# Reshaping a nanobody against a DUF1652 protein

The target is a DUF1652 domain-containing protein from Pseudomonadaceae, possibly a single domain of the full protein. The modelled site combines a strand, the helical surface beside it and the loop that follows.

Target sequence: MKRSEHLTVTDIETVLNNSMRSVRSKCRVEADRTLTVQLNYQDEDFTVVGISRDQYRDVQSLRQLGRHLLEEIEATIIMSAMRNNTSLRAKAQAH

Starting nanobody (VHH, 121 residues): QVQLVESGGGLVQPGGSLRLSCAASGIFGPIYSAGWYRQAPGKQRELVARSRGDLFSMYADSVKGRFTISRDNDKSTVYLQMNSLKPEDTAVYYCNIITLTEGGNRLRISWGQGTQVTVSS

Structure prediction before any mutation:
Amino acid sequence: MKRSEHLTVTDIETVLNNSMRSVRSKCRVEADRTLTVQLNYQDEDFTVVGISRDQYRDVQSLRQLGRHLLEEIEATIIMSAMRNNTSLRAKAQAH
Amino acid sequence: QVQLVESGGGLVQPGGSLRLSCAASGIFGPIYSAGWYRQAPGKQRELVARSRGDLFSMYADSVKGRFTISRDNDKSTVYLQMNSLKPEDTAVYYCNIITLTEGGNRLRISWGQGTQVTVSS
Repeated sequence: MKRSEHLTVTDIETVLNNSMRSVRSKCRVEADRTLTVQLNYQDEDFTVVGISRDQYRDVQSLRQLGRHLLEEIEATIIMSAMRNNTSLRAKAQAH
Repeated sequence: QVQLVESGGGLVQPGGSLRLSCAASGIFGPIYSAGWYRQAPGKQRELVARSRGDLFSMYADSVKGRFTISRDNDKSTVYLQMNSLKPEDTAVYYCNIITLTEGGNRLRISWGQGTQVTVSS
């Protein structure tokens, strides 16, 4: 299997920021080769950890990662807006 | 039909640890994502941690490095290990899961009843 792509942290940030246009992201690769992503959405700060190399090794994987991150951010926004143990229905996220 | 049973809350001194558990039953298929939220009196419910399958974990910056979300897919159980607890961590903690419905074409959000965590000397 040829590994012809060589993504820098700046490349990773660029792809993620383009995939999540409402979210600002900054990234670092940890000593154990996992990726850490710091996300800012509407003045809320989150830290995502445990992202394996398979999820960020190429642009296709990064676009999928961005979609998954956006889905979890959107879920967080919905859940935080719910008050006093109120349930909220959500539709499945498209692709 | 989905039931979430939360446990592990209680009273603990500052610097102490607790492990919250959330056991899910009545689900069809894997837990799509899961999380812990907390709400202190008079405050808005806020994210503590979320887990997206085996892919990644997301933490509010206020708990990163102190709390760890994990899951046991065979037991359909989600955990929150809370270390270095502070008085500001005092809240009702709620488990949340997102699963597929029985038909597999929609997502269902389910909440636990909440478990009190009190950090006080």

Residues are numbered sequentially along each chain, without an antibody numbering scheme. All structures and binding outcomes here are computed, not measured.

At the start, the binder's CDR2 lies along the target strand around T47 and V49 and reaches the helix at H68 and E72, while CDR3 and the framework approach target M79. Each trial modifies the current lead, the best design so far, and is compared with it.

## Trial 1: S57D + Y59Q

With S57D + Y59Q, predicted binding falls sharply. Binder S57 and Y59, in CDR2, pair through their backbones with target V49 and T47, and the tyrosine also rests against V49. The variant cannot be placed reliably, so we have no new contacts to read, and either replacement could be responsible.

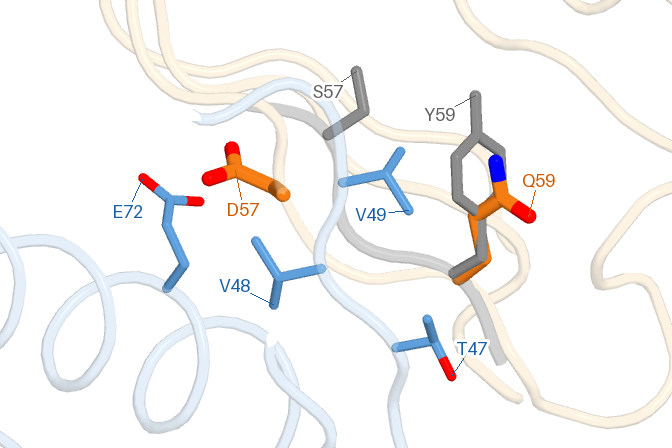
S57D + Y59Q laid onto the earlier pose near target T47, V48 and V49, with old side chains gray, new ones orange and target residues blue. Dashes in these pictures mark polar contacts in a single prediction; the text follows the consensus of the predictions, so the two can differ.

## Trial 2: N96M

The N96M variant is predicted to lose much of its affinity. Binder N96, at the base of CDR3, sits against target M79. Another methionine might seem a natural partner, yet no dependable pose emerges. Perhaps the longer side chain crowds a spot already shared with binder Y37 and W111.

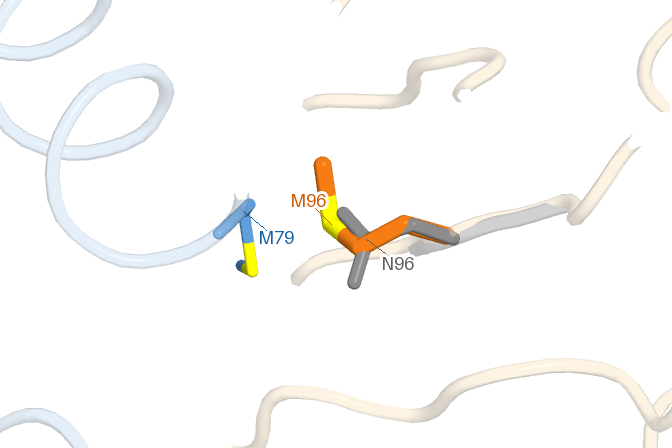
N96M laid onto the earlier pose beside target M79.

## Trial 3: R52L + L55P

Modelling R52L + L55P suggests far poorer binding. In CDR2, R52 forms salt bridges with target E71 and E72 and hydrogen-bonds to H68, while L55 contacts Q55 and H68. The variant finds no convincing placement. Leucine removes a complementary charge and proline restricts the backbone, and either could do the damage.

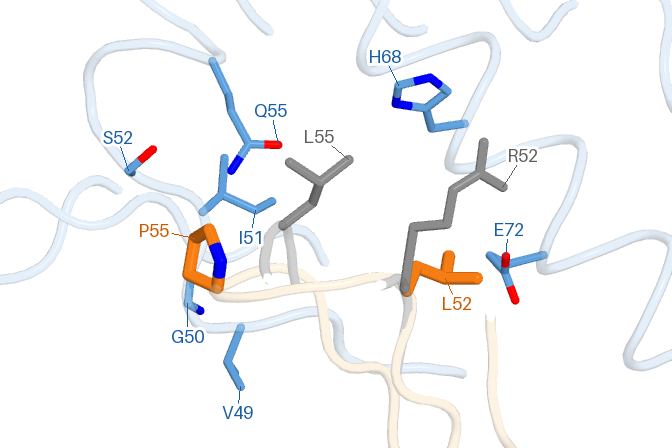
R52L + L55P laid onto the earlier pose near target Q55, H68 and E72.

## Trial 4: Y59Q

After Y59Q alone, the binder shows a large predicted loss of affinity. It adopts a different pose, in which Q59 keeps neither the backbone bond to target T47 nor the contact with V49. Glutamine has the same backbone, so the tyrosine side chain probably helps hold the strands together. This replacement could account for trial 1 without S57D.

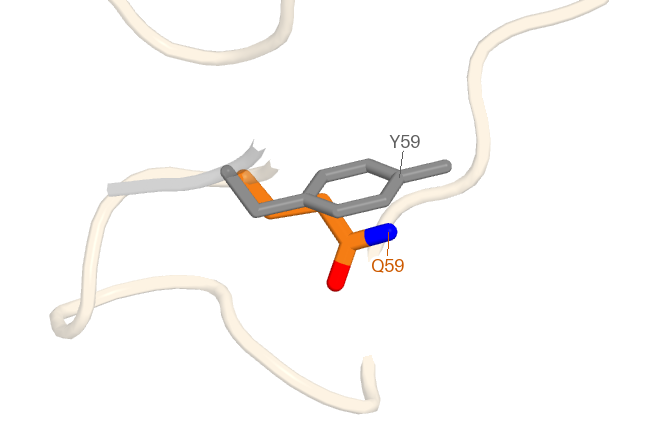
Y59Q, with the old binder laid onto the new pose and no target residue close enough to draw.

## Trial 5: L107D

The L107D variant is expected to gain affinity. Binder L107, in CDR3, only grazes target A90 and Q93, and the aspartate makes no lasting contact. Nearby, binder R106 gains a salt bridge to target E71, and R108 takes over from I109 against M79. The benefit seems indirect, perhaps because an exposed position suits a charged residue and the loop settles differently. L107D joins the current lead.

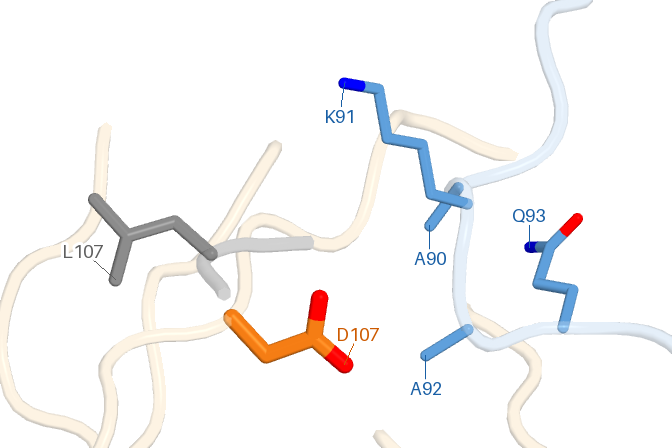
L107D near target A90, K91, A92 and Q93.

## Trial 6: Y59T

If you make Y59T, modelled binding goes down. Threonine keeps the backbone bond to target T47 but gives up the packing against V49. Binder Y37 also loses target M79, and R52 and L55 loosen their hold on H68. A strand-friendly residue appears insufficient without the tyrosine's reach.

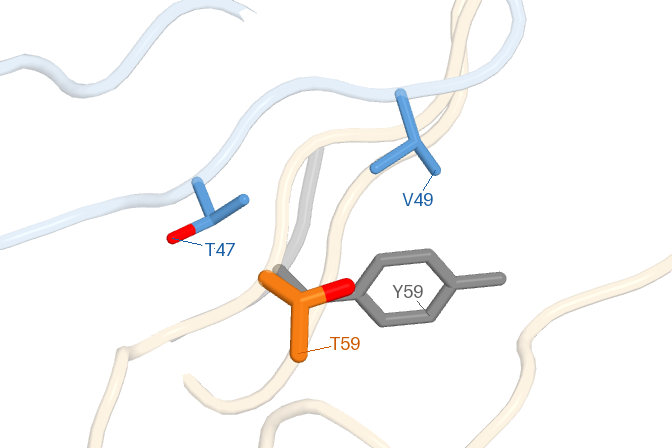
Y59T beside target T47 and V49.

## Trial 7: S33D + F56S

The S33D + F56S variant suffers a steep drop in predicted affinity. Binder S33, in CDR1, hydrogen-bonds to target E72, whereas aspartate puts a like charge beside it. Binder F56, in CDR2, nestles among target V48, L65, H68, L69 and E72, while serine touches only G50 and I51. Binder R50 trades its E72 salt bridge for a hydrogen bond to T76, and R52 leaves H68. Both charge repulsion and a vacated hydrophobic pocket are plausible causes.

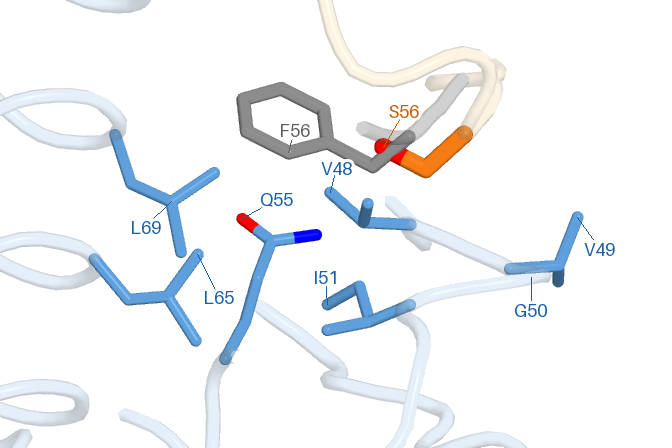
F56S among target V48, G50, I51, L65 and L69.

## Trial 8: R50K + Y59W

Calculations on R50K + Y59W suggest poorer binding. In CDR2, K50 retains the arginine's salt bridge with target E72 and adds hydrogen bonds to that residue's backbone and to T76. W59 keeps the contacts with T47 and V49. However, the pose shifts, binder S33 loses its bond to E72, and R52 and L55 lose contacts with H68. Locally conservative replacements can evidently disturb the wider fit, though we cannot separate these two.

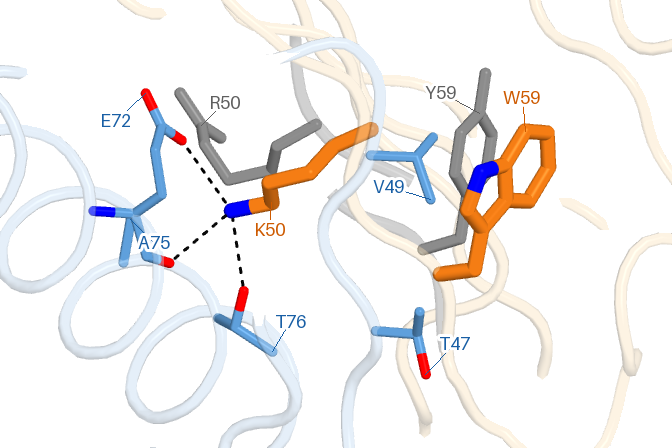
R50K + Y59W with target T47, V49, E72, A75 and T76.

## Trial 9: R50Y

After R50Y, computed affinity is far below that of the current lead. Tyrosine still touches and hydrogen-bonds to target E72, but cannot form the arginine's salt bridge. The pose shifts, breaking the contacts of binder S33 with E72 and L55 with H68, although framework R45 gains a bond to target N84. I infer that a neutral hydrogen bond is a poor substitute for positive charge here.

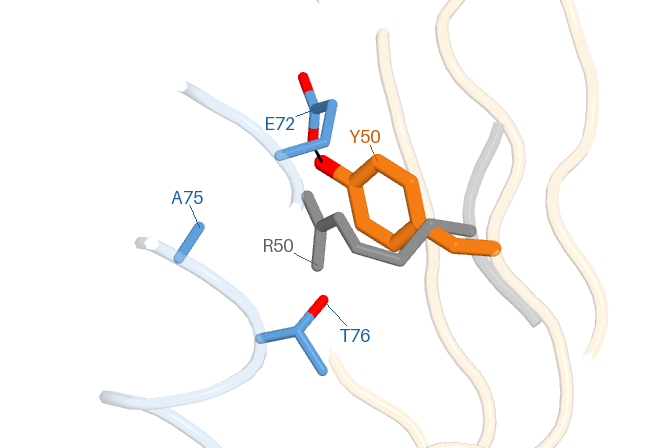
R50Y beside target E72, A75 and T76.

## Trial 10: F56L + D107P

The F56L + D107P variant is expected to bind much more weakly, and its position on the target is uncertain. Leucine may underfill the pocket that binder F56 occupies between target V48, L65 and L69. Binder D107 has no persistent contact to lose, but proline could reshape CDR3, so the cause remains open.

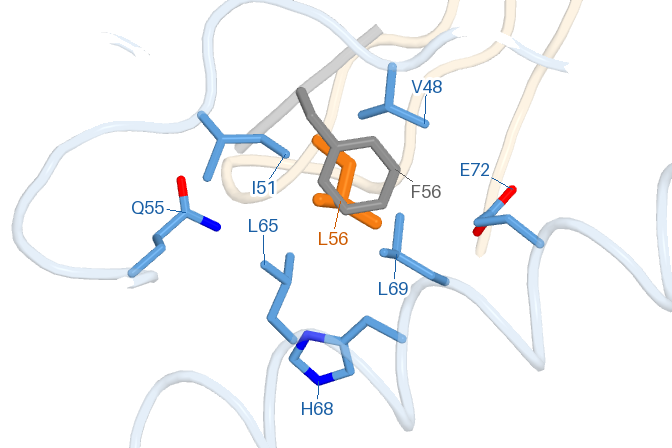
F56L among target V48, I51, L65, H68, L69 and E72.

## Trial 11: S33R + R106I

If you make S33R + R106I, predicted binding goes up. Binder R33 replaces the serine's hydrogen bond to target E72 with a salt bridge and also bonds to the backbone of E71. I106 gives up the arginine's salt bridge to E71 and stays clear of the target.

Elsewhere, binder F56 gains contact with I51, M58 meets E72, and I109 displaces R108 at M79, while R52 loses its hydrogen bond to H68 and L55 its contact there. Arginine at 33 suits this acidic patch and is the tempting explanation, but neither replacement is tested alone. Both enter the current lead.

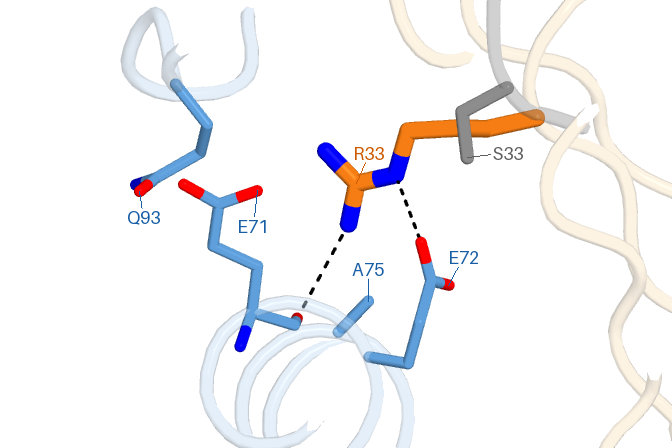
S33R near target E71, E72 and A75.

## Trial 12: I109V

The I109V variant keeps roughly the same predicted affinity. Binder I109, in CDR3, touches target M79 and A90 and pairs with the backbone of L88. Valine retains only the M79 contact, suggesting that the others contribute little. The current lead keeps isoleucine.

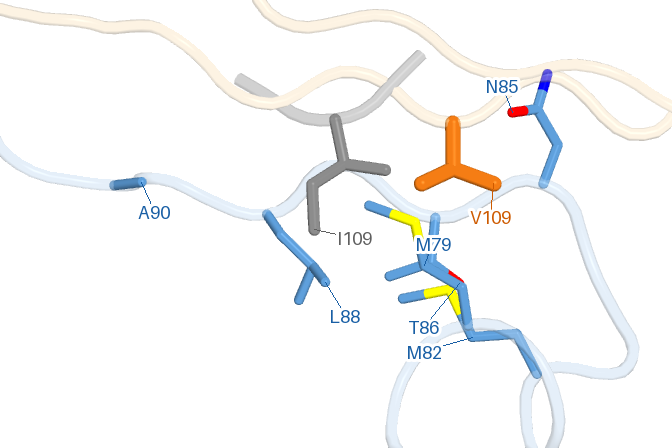
I109V near target M79, L88 and A90.

## Trial 13: S57K + Y59W

Modelling S57K + Y59W points to weaker binding. The backbone bonds to target V49 and T47 survive, but W59 lacks the tyrosine's side-chain contact with V49. Binder R50 also leaves target A75, and W111 leaves N85. Tryptophan may fit less well despite being aromatic, although here, as in trial 8, a second replacement clouds the reading.

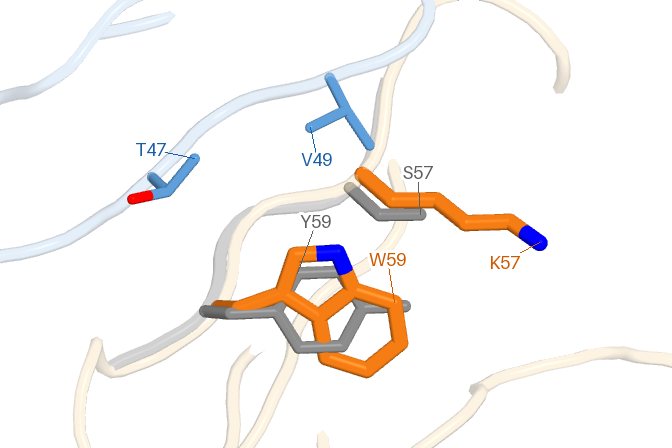
S57K + Y59W along target T47 and V49.

## Trial 14: Y32R + S110K

After Y32R + S110K, expected affinity is about level with the current lead. In CDR1, R32 brushes target A94, where the tyrosine had no regular partner. In CDR3, K110 loses the serine's faint contact with S87. Binder R45 gains a bond to N84 as W111 leaves N85. Both positions look peripheral, and neither replacement is kept.

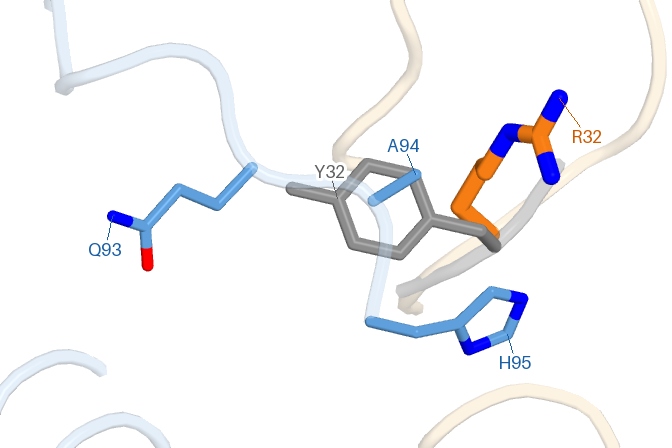
Y32R near target Q93, A94 and H95.

## Trial 15: Y59R

The Y59R variant is predicted to lose a great deal of affinity. Arginine only skims target V49 and loses the backbone bond to T47. Binder K64 no longer lies against T47, nor R50 against A75. A flexible, charged side chain seems unable to support the strand pairing as tyrosine does.

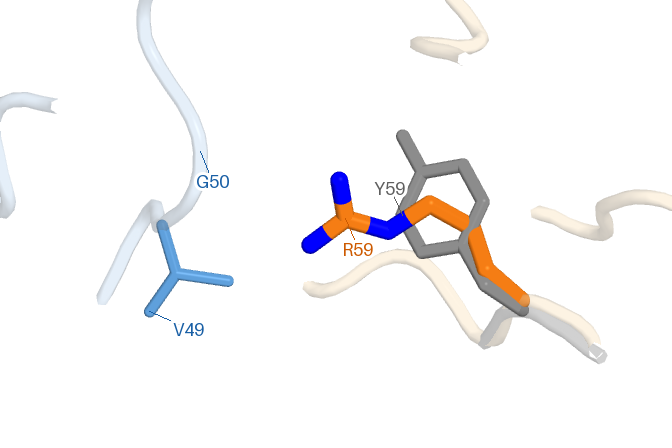
Y59R, with the old binder laid onto the new pose, near target V49 and G50.

## Trial 16: R52S + Y59L

If you make R52S + Y59L, computed binding drops steeply, and no trustworthy pose is found. Serine cannot reproduce the salt bridges from binder R52 to target E71 and E72, and leucine removes the ring lying on V49. Either loss could be enough.

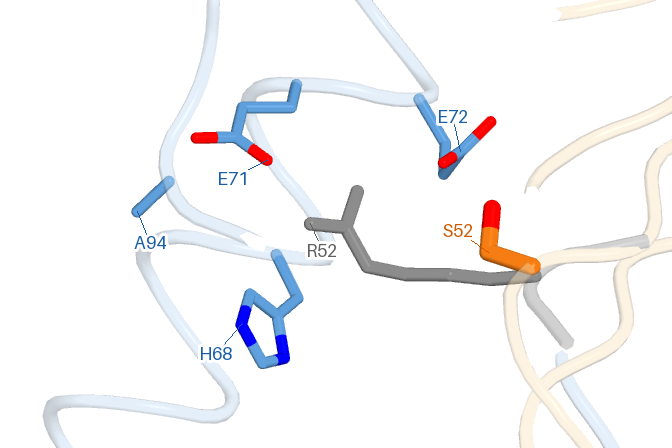
R52S laid onto the earlier pose near target H68, E71 and E72.

## The resulting design

The best design is that of trial 11, carrying S33R + R106I + L107D. It has a confidently modelled interface and far better predicted binding than the starting nanobody.

Final sequence: QVQLVESGGGLVQPGGSLRLSCAASGIFGPIYRAGWYRQAPGKQRELVARSRGDLFSMYADSVKGRFTISRDNDKSTVYLQMNSLKPEDTAVYYCNIITLTEGGNIDRISWGQGTQVTVSS

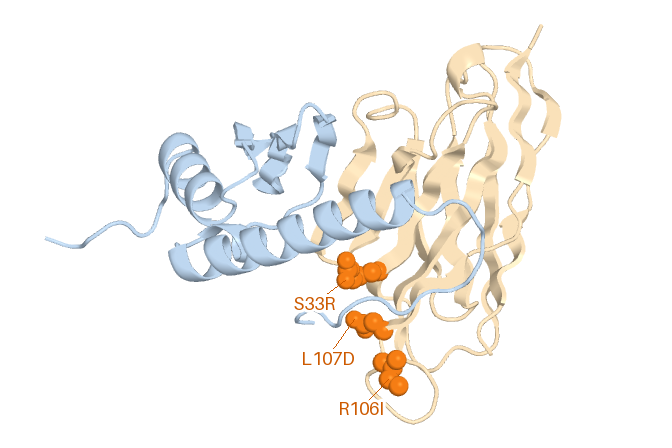
The final complex, with the target pale blue, the binder pale orange and side chains that differ from the start as orange spheres.

## What this target wants

The predictions favor backbone pairing of binder 57 and 59 with target V49 and T47, supported by tyrosine at 59. Glutamine, threonine and arginine each fare worse there, as do the combinations containing tryptophan or leucine.

At target E71 and E72, they favor positive charge, supplied by arginines at binder 33, 50 and 52. Avoid neutralizing this cluster or adding an acid to it. The neighbouring hydrophobic pocket appears to want phenylalanine at binder 56. Only position 50 is tested alone, so the evidence for 33, 52 and 56 is less direct.

Around target M79, binder Y37, N96, I109 and W111 provide the packing. Valine is tolerated at 109, but avoid methionine at 96. At the margins, the predictions accept basic residues at 32 and 110 together, and prefer aspartate to leucine at 107, even without a lasting target contact.